Biochemist: The target is an ArnR1-like winged helix-turn-helix domain-containing protein from Candidatus Methanomassiliicoccus intestinalis, paired with an 80-residue minibinder.

Target sequence: MTETYFDRLVKDVLLVINNHPGCCSYTDLLDYAGSKNISEGGLGSVLSHLSLMEFVTVSEKTVYKITAKGTMHLRKCRALPDNQTKLDFLEGL

Starting binder: SLSRSQQARRIEASFHRRGFEAEFAGASDAEIKRIIRDTIRKLRAIGAYDEADAFIDYLASDASKHNDSTRRAIERVLSD

Predicted structure:
Amino acid sequence: MTETYFDRLVKDVLLVINNHPGCCSYTDLLDYAGSKNISEGGLGSVLSHLSLMEFVTVSEKTVYKITAKGTMHLRKCRALPDNQTKLDFLEGL
Amino acid sequence: SLSRSQQARRIEASFHRRGFEAEFAGASDAEIKRIIRDTIRKLRAIGAYDEADAFIDYLASDASKHNDSTRRAIERVLSD
């Protein structure tokens, strides 16, 4: 049940990406990181972690998109309701 | 069970957590160097040698984005 600062930051960045579907750029994430007093290196660590865990994908240069694994992670962290993700998926078909 | 590639991804993901938390806590370059060497050792231990080499290249390219302690730790690892 113990959540570290890094775990909270991973969740928060993933939520930012989820809340900007298909259009969350690295620049948007740098602006977010600045608002939280996180260095570019620190943001890089979070984004690398998210990518390595397969919670996000990155288009050729700069656009981050959440994956199904990423939304499942947010639900496990109680950042998203379980039924909303299913409804969003169905409506997207 | 996880493939070697997936195991390597988990080891590298753990590095990013450990490195972030050490840097945030103001850890010395010696402590950060230990985290880096532990990550390389774990990758090699599962036979992920290409991933270990790529990780070392990544550290070399990323060094200037971190605080002085982390940058020095990376430089010391690369000089070994």

What is the site like?

Structural biologist: It is mostly helical. The binder's first helix runs from target Leu52, Met53 and Glu54, past Ser48 and His49, to a hydrophobic patch around target Tyr5, Phe6 and Leu9. All structures and binding effects here are computed predictions, not experimental measurements.

Biochemist: Call the best design at any point the parent. What does R9E+R10Y+E12F do?

Structural biologist: Predicted binding is greatly reduced, with no reliable placement of the binder. Its Arg9 formed a salt bridge with target Glu54, which glutamate could repel. Binder Arg10 and Glu12 also touched target Met53 and Leu52, respectively, so the cause is uncertain.

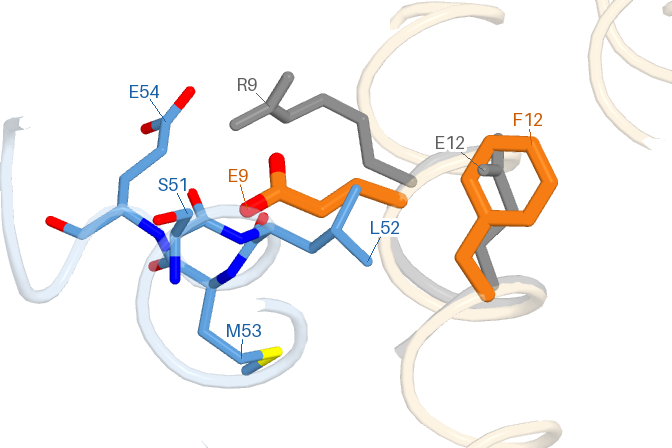
R9E and E12F overlaid on the parent's pose near target Leu52 and Glu54, with old side chains gray, new ones orange and target residues blue. These views use one predicted model apiece and draw its polar contacts as dashes; the discussion ignores those that don't recur across predictions.

Biochemist: And E12R+H16R+F24W?

Structural biologist: It is a far poorer predicted binder, without a settled pose. Binder Glu12, His16 and Phe24 lay against target Leu52, Ser45/Ser48 and Tyr5, respectively. Each replacement is larger, so crowding is plausible.

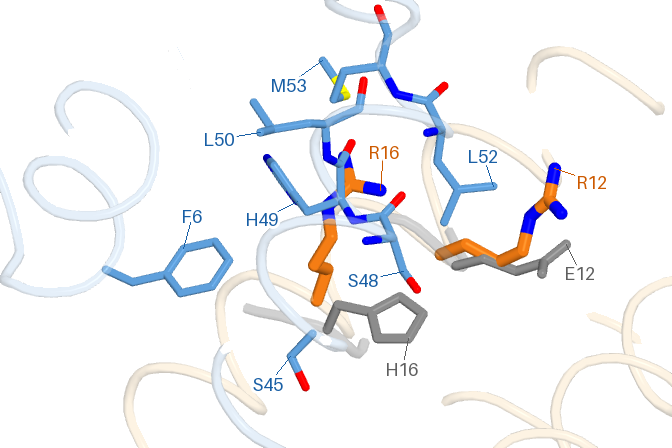
H16R and E12R overlaid on the parent's pose near target Ser48, His49 and Leu52.

Biochemist: What about R10I+R17Y?

Structural biologist: The pair is predicted to be strongly deleterious, and docking becomes uncertain. Binder Arg17 hydrogen-bonded to target Thr4, leaned on Phe6 and paired with Asp7. Tyrosine cannot keep that salt bridge, though losing Arg10 beside target Met53 may also matter.

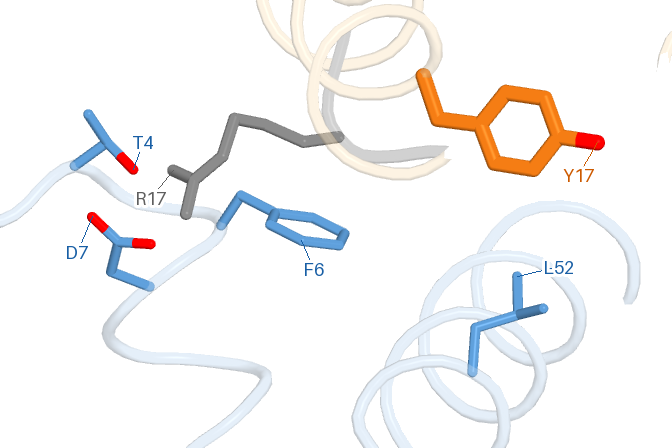
R17Y overlaid on the parent's pose near target Thr4, Phe6 and Asp7.

Biochemist: How does H16T fare?

Structural biologist: Predicted binding is essentially unchanged, so the parent stays. Threonine keeps target Ser48 and trades Ser45 for packing and a hydrogen bond with His49. Binder His66 loses target Gly41, perhaps offsetting the gain.

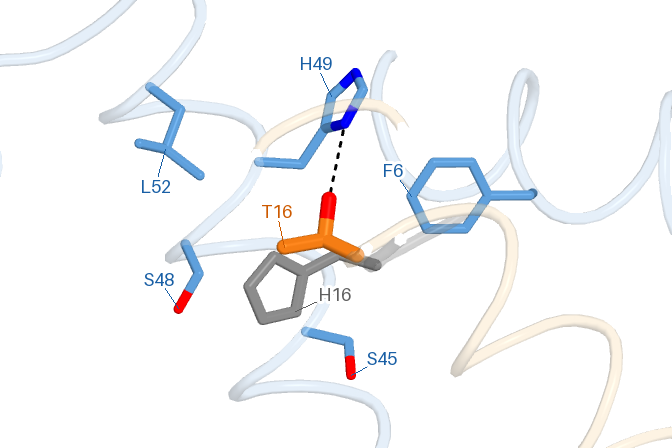
H16T beside target Ser45, Ser48 and His49.

Biochemist: And K65Y, in the third helix?

Structural biologist: It is predicted to be neutral and is not kept. The lysine only grazes target Gly41, and the tyrosine only brushes target Ser45. Binder His66 again loses its Gly41 contact.

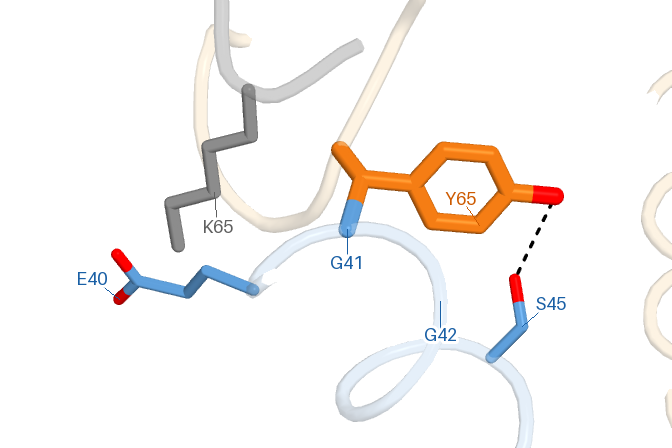
K65Y near target Gly41 and Ser45.

Biochemist: What about R9K+A13L?

Structural biologist: Predicted binding is improved, making this the parent. Leu13 gives up alanine's backbone hydrogen bond to target His49 but packs against His49, Leu52 and Met53. Lys9 keeps the salt bridge to target Glu54 without arginine's hydrogen bonds to the target backbone, and binder Glu12 leaves target Leu52. Fuller hydrophobic packing could explain the gain, though this pair does not isolate it.

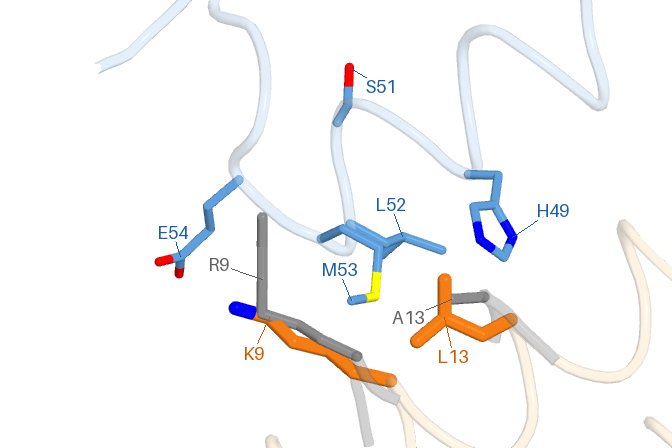
A13L and R9K beside target His49, Leu52, Met53 and Glu54.

Biochemist: What does K65Y do on this parent?

Structural biologist: It is expected to reduce affinity sharply. Here Lys65 rests on target Glu40 and shares a backbone hydrogen bond with Gly41. Tyrosine instead meets target Tyr26, and binder His66 loses target Gly41. The position apparently now has more to lose.

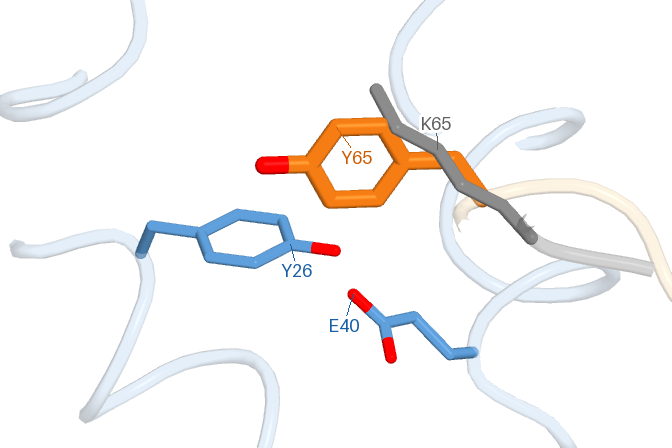
K65Y near target Tyr26 and Glu40, with the parent overlaid on the variant's pose.

Biochemist: And H16T on this parent?

Structural biologist: It is predicted to be beneficial and is carried forward. Thr16 again touches target Ser48 and hydrogen-bonds to His49. This time binder His66 keeps its contact and Glu12 regains target Leu52, which may explain why a previously neutral mutation helps.

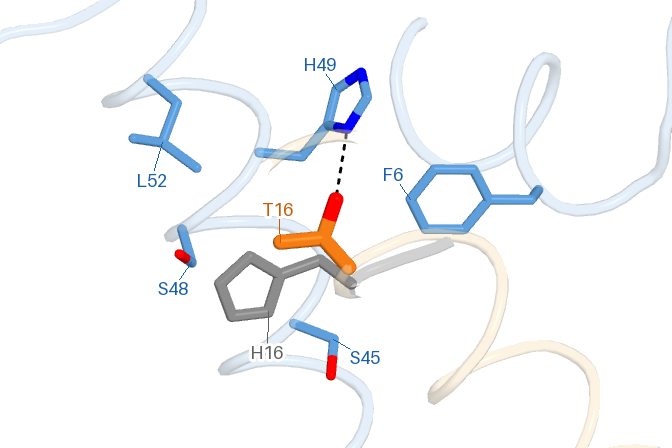
H16T among target Ser48, His49 and Leu52.

Biochemist: How about T16F+F20R+F24A?

Structural biologist: That variant is far inferior by the score and has no dependable pose. Binder Phe20 nestled among target Tyr5, Phe6, Leu9 and Ile38, probably a poor place for a charge. The variant also removes Thr16's hydroxyl and Phe24's ring, so any of these changes could contribute.

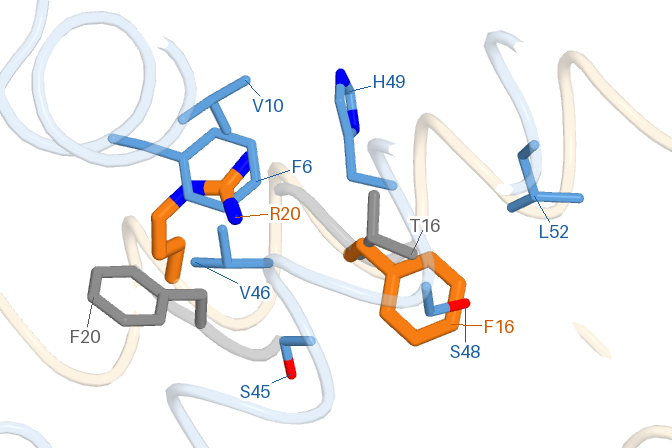
F20R and T16F overlaid on the parent's pose near target Phe6, Val46 and His49.

Biochemist: What does E23D do?

Structural biologist: Predicted binding is reduced. Either acid hydrogen-bonds from the first helix to target Ser39, so the contacts do not explain it. Aspartate's lower helix propensity is one possibility.

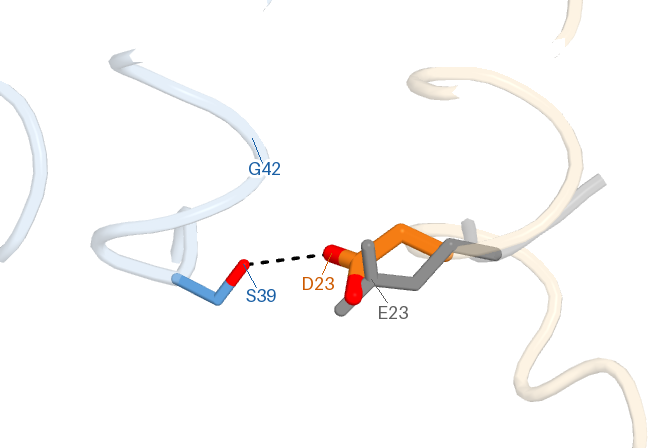
E23D beside target Ser39 and Gly42.

Biochemist: And F24H+F55L?

Structural biologist: This is a better predicted binder and becomes the parent. His24 keeps target Tyr5 but loses Ile38, and binder Glu23 loses its bond to target Ser39. Position 55, in the third helix, has no persistent target contact with either residue. The contacts leave this gain unexplained.

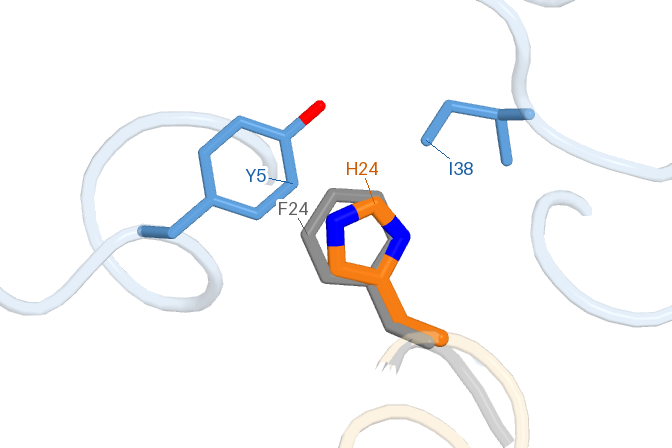
F24H beside target Tyr5 and Ile38.

Biochemist: What happens with L13A?

Structural biologist: Predicted binding is greatly reduced. Alanine recovers the backbone hydrogen bond to target His49 but packs only against Leu52, abandoning Met53. Binder Lys9 and Arg17 also lose hydrogen bonds to target Leu52 and Thr4, respectively. This isolates Leu13 and suggests that its bulk seats the helix.

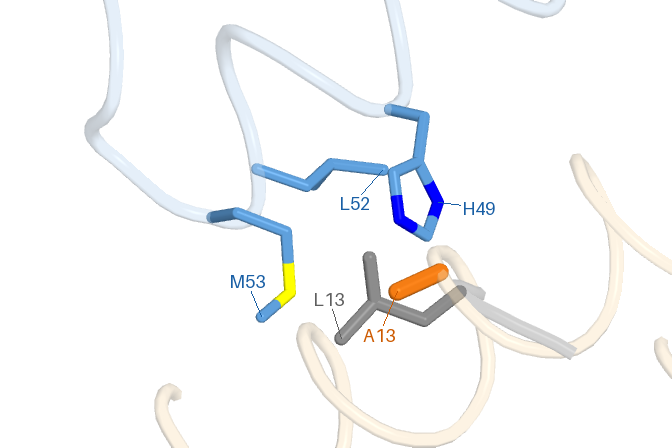
L13A beside target His49, Leu52 and Met53.

Biochemist: And E12V+L13A?

Structural biologist: It is also far inferior by the score, with no trustworthy pose. Valine replaces a glutamate that lay against target Leu52, and evidently does not make up for the missing Leu13.

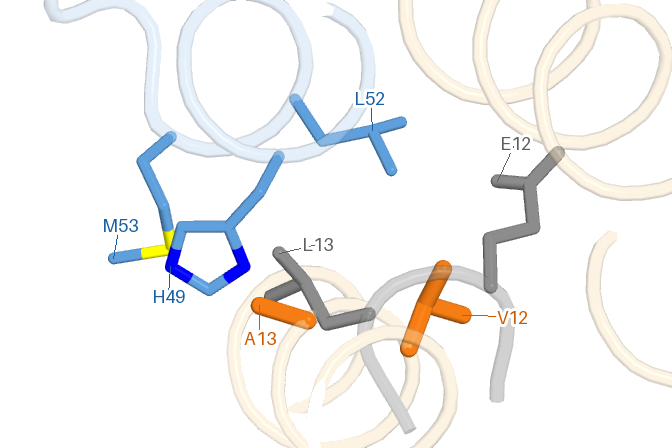
L13A and E12V with target His49, Leu52 and Met53.

Biochemist: What about T16H+K33A?

Structural biologist: It is a poorer predicted binder. Histidine returns to target Ser45 and Ser48 and forfeits the His49 hydrogen bond, although binder Glu23 regains target Ser39. Position 33, in the second helix, makes no lasting target contact, so T16H is the likelier cause, but that is an inference.

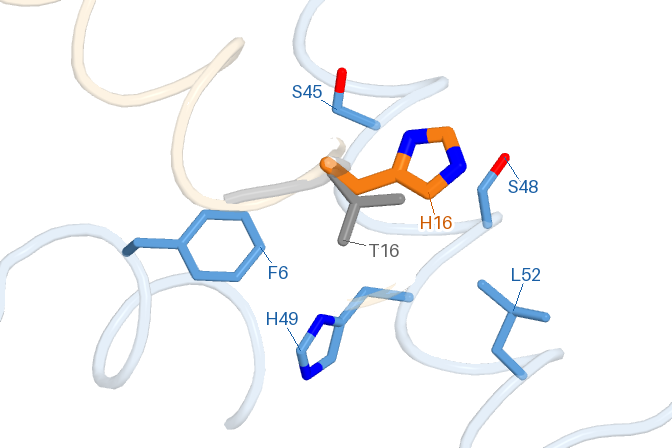
T16H beside target Ser45, Ser48 and His49.

Biochemist: How does L13F fare?

Structural biologist: It is predicted to be strongly deleterious, leaving the binder's placement unresolved. A rigid ring may not fit where leucine meets target His49, Leu52 and Met53. With the alanine result, this suggests a narrow size preference.

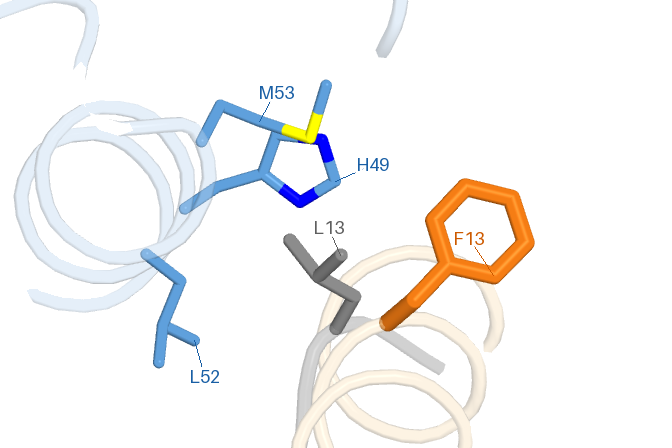
L13F overlaid on the parent's pose at target His49, Leu52 and Met53.

Biochemist: And K9V+F20V+H24Y?

Structural biologist: Predicted binding is much reduced, and no clear pose emerges. Val9 cannot pair with target Glu54, Val20 probably underfills the hydrophobic patch, and Tyr24 puts a larger ring beside target Tyr5. Their effects cannot be separated.

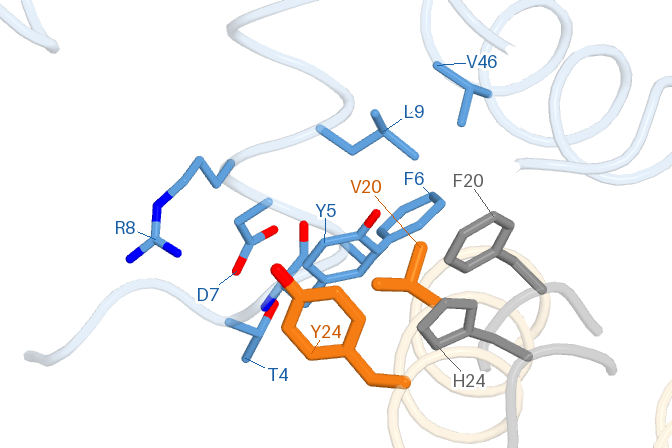
F20V and H24Y overlaid on the parent's pose near target Tyr5, Phe6 and Leu9.

Biochemist: What about S28P+A52L+H66F?

Structural biologist: The combination is expected to enhance affinity and is kept. Binder loop residue Phe66 covers target Gly41, as histidine did, and Glu23 regains its hydrogen bond to target Ser39. Binder positions 28, in a loop, and 52, in the third helix, have no sustained target contact before or after. Proline might stiffen its loop and leucine might support the fold, but no single mutation can be credited.

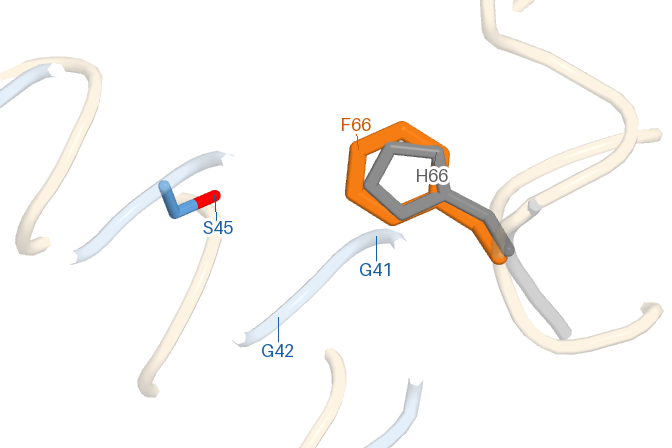
H66F near target Gly41, Gly42 and Ser45.

Biochemist: And R17K+K65L?

Structural biologist: It is a far poorer predicted binder. Lys17 keeps the salt bridge to target Asp7 but merely touches Thr4, without a hydrogen bond. Leu65 still contacts target Glu40 but loses that salt bridge and the backbone bond to Gly41. Binder Thr16 also leaves target Ser48, while Phe20 gains target Ser45. Packing alone seems not to replace the polar links.

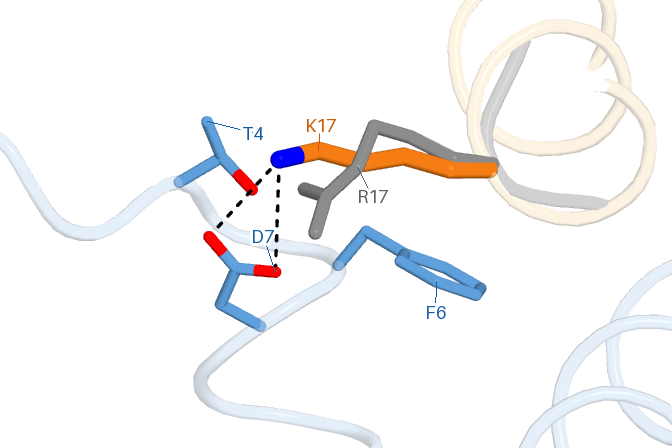
R17K beside target Thr4, Phe6 and Asp7.

Biochemist: Which design is best overall?

Structural biologist: The one carrying R9K+A13L+H16T+F24H+S28P+A52L+F55L+H66F. It is far superior to the start by the score, and its interface is confidently predicted.

Final binder: SLSRSQQAKRIELSFTRRGFEAEHAGAPDAEIKRIIRDTIRKLRAIGAYDELDALIDYLASDASKFNDSTRRAIERVLSD

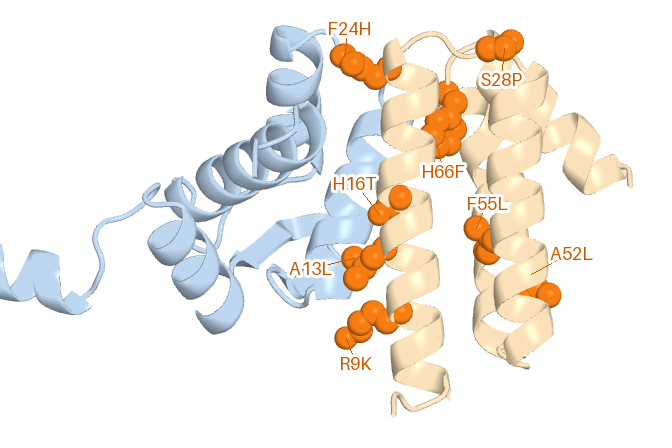
The whole final complex, with the target pale blue, the binder pale orange and side chains that differ from the start as orange spheres.

Biochemist: So what does this target want from a binder?

Structural biologist: The predictions favor a helix with leucine at 13 against target His49, Leu52 and Met53, and phenylalanine at 20 in the patch around target Tyr5, Phe6 and Leu9. Between them, they favor a small threonine at 16, hydrogen-bonded to target His49.

Around that center, the favored design pairs binder Lys9, Arg17 and Lys65 with target Glu54, Asp7 and Glu40, respectively. Binder Glu23 reaches target Ser39, while the rings of His24 and Phe66 rest on target Tyr5 and Gly41.

The predictions argue against alanine or phenylalanine at 13, aspartate at 23, and tyrosine at 65 once the lysine there is engaged. They also disfavor replacing Phe20 or Arg17, or removing the positive charge at 9, though that evidence comes only from combined mutations.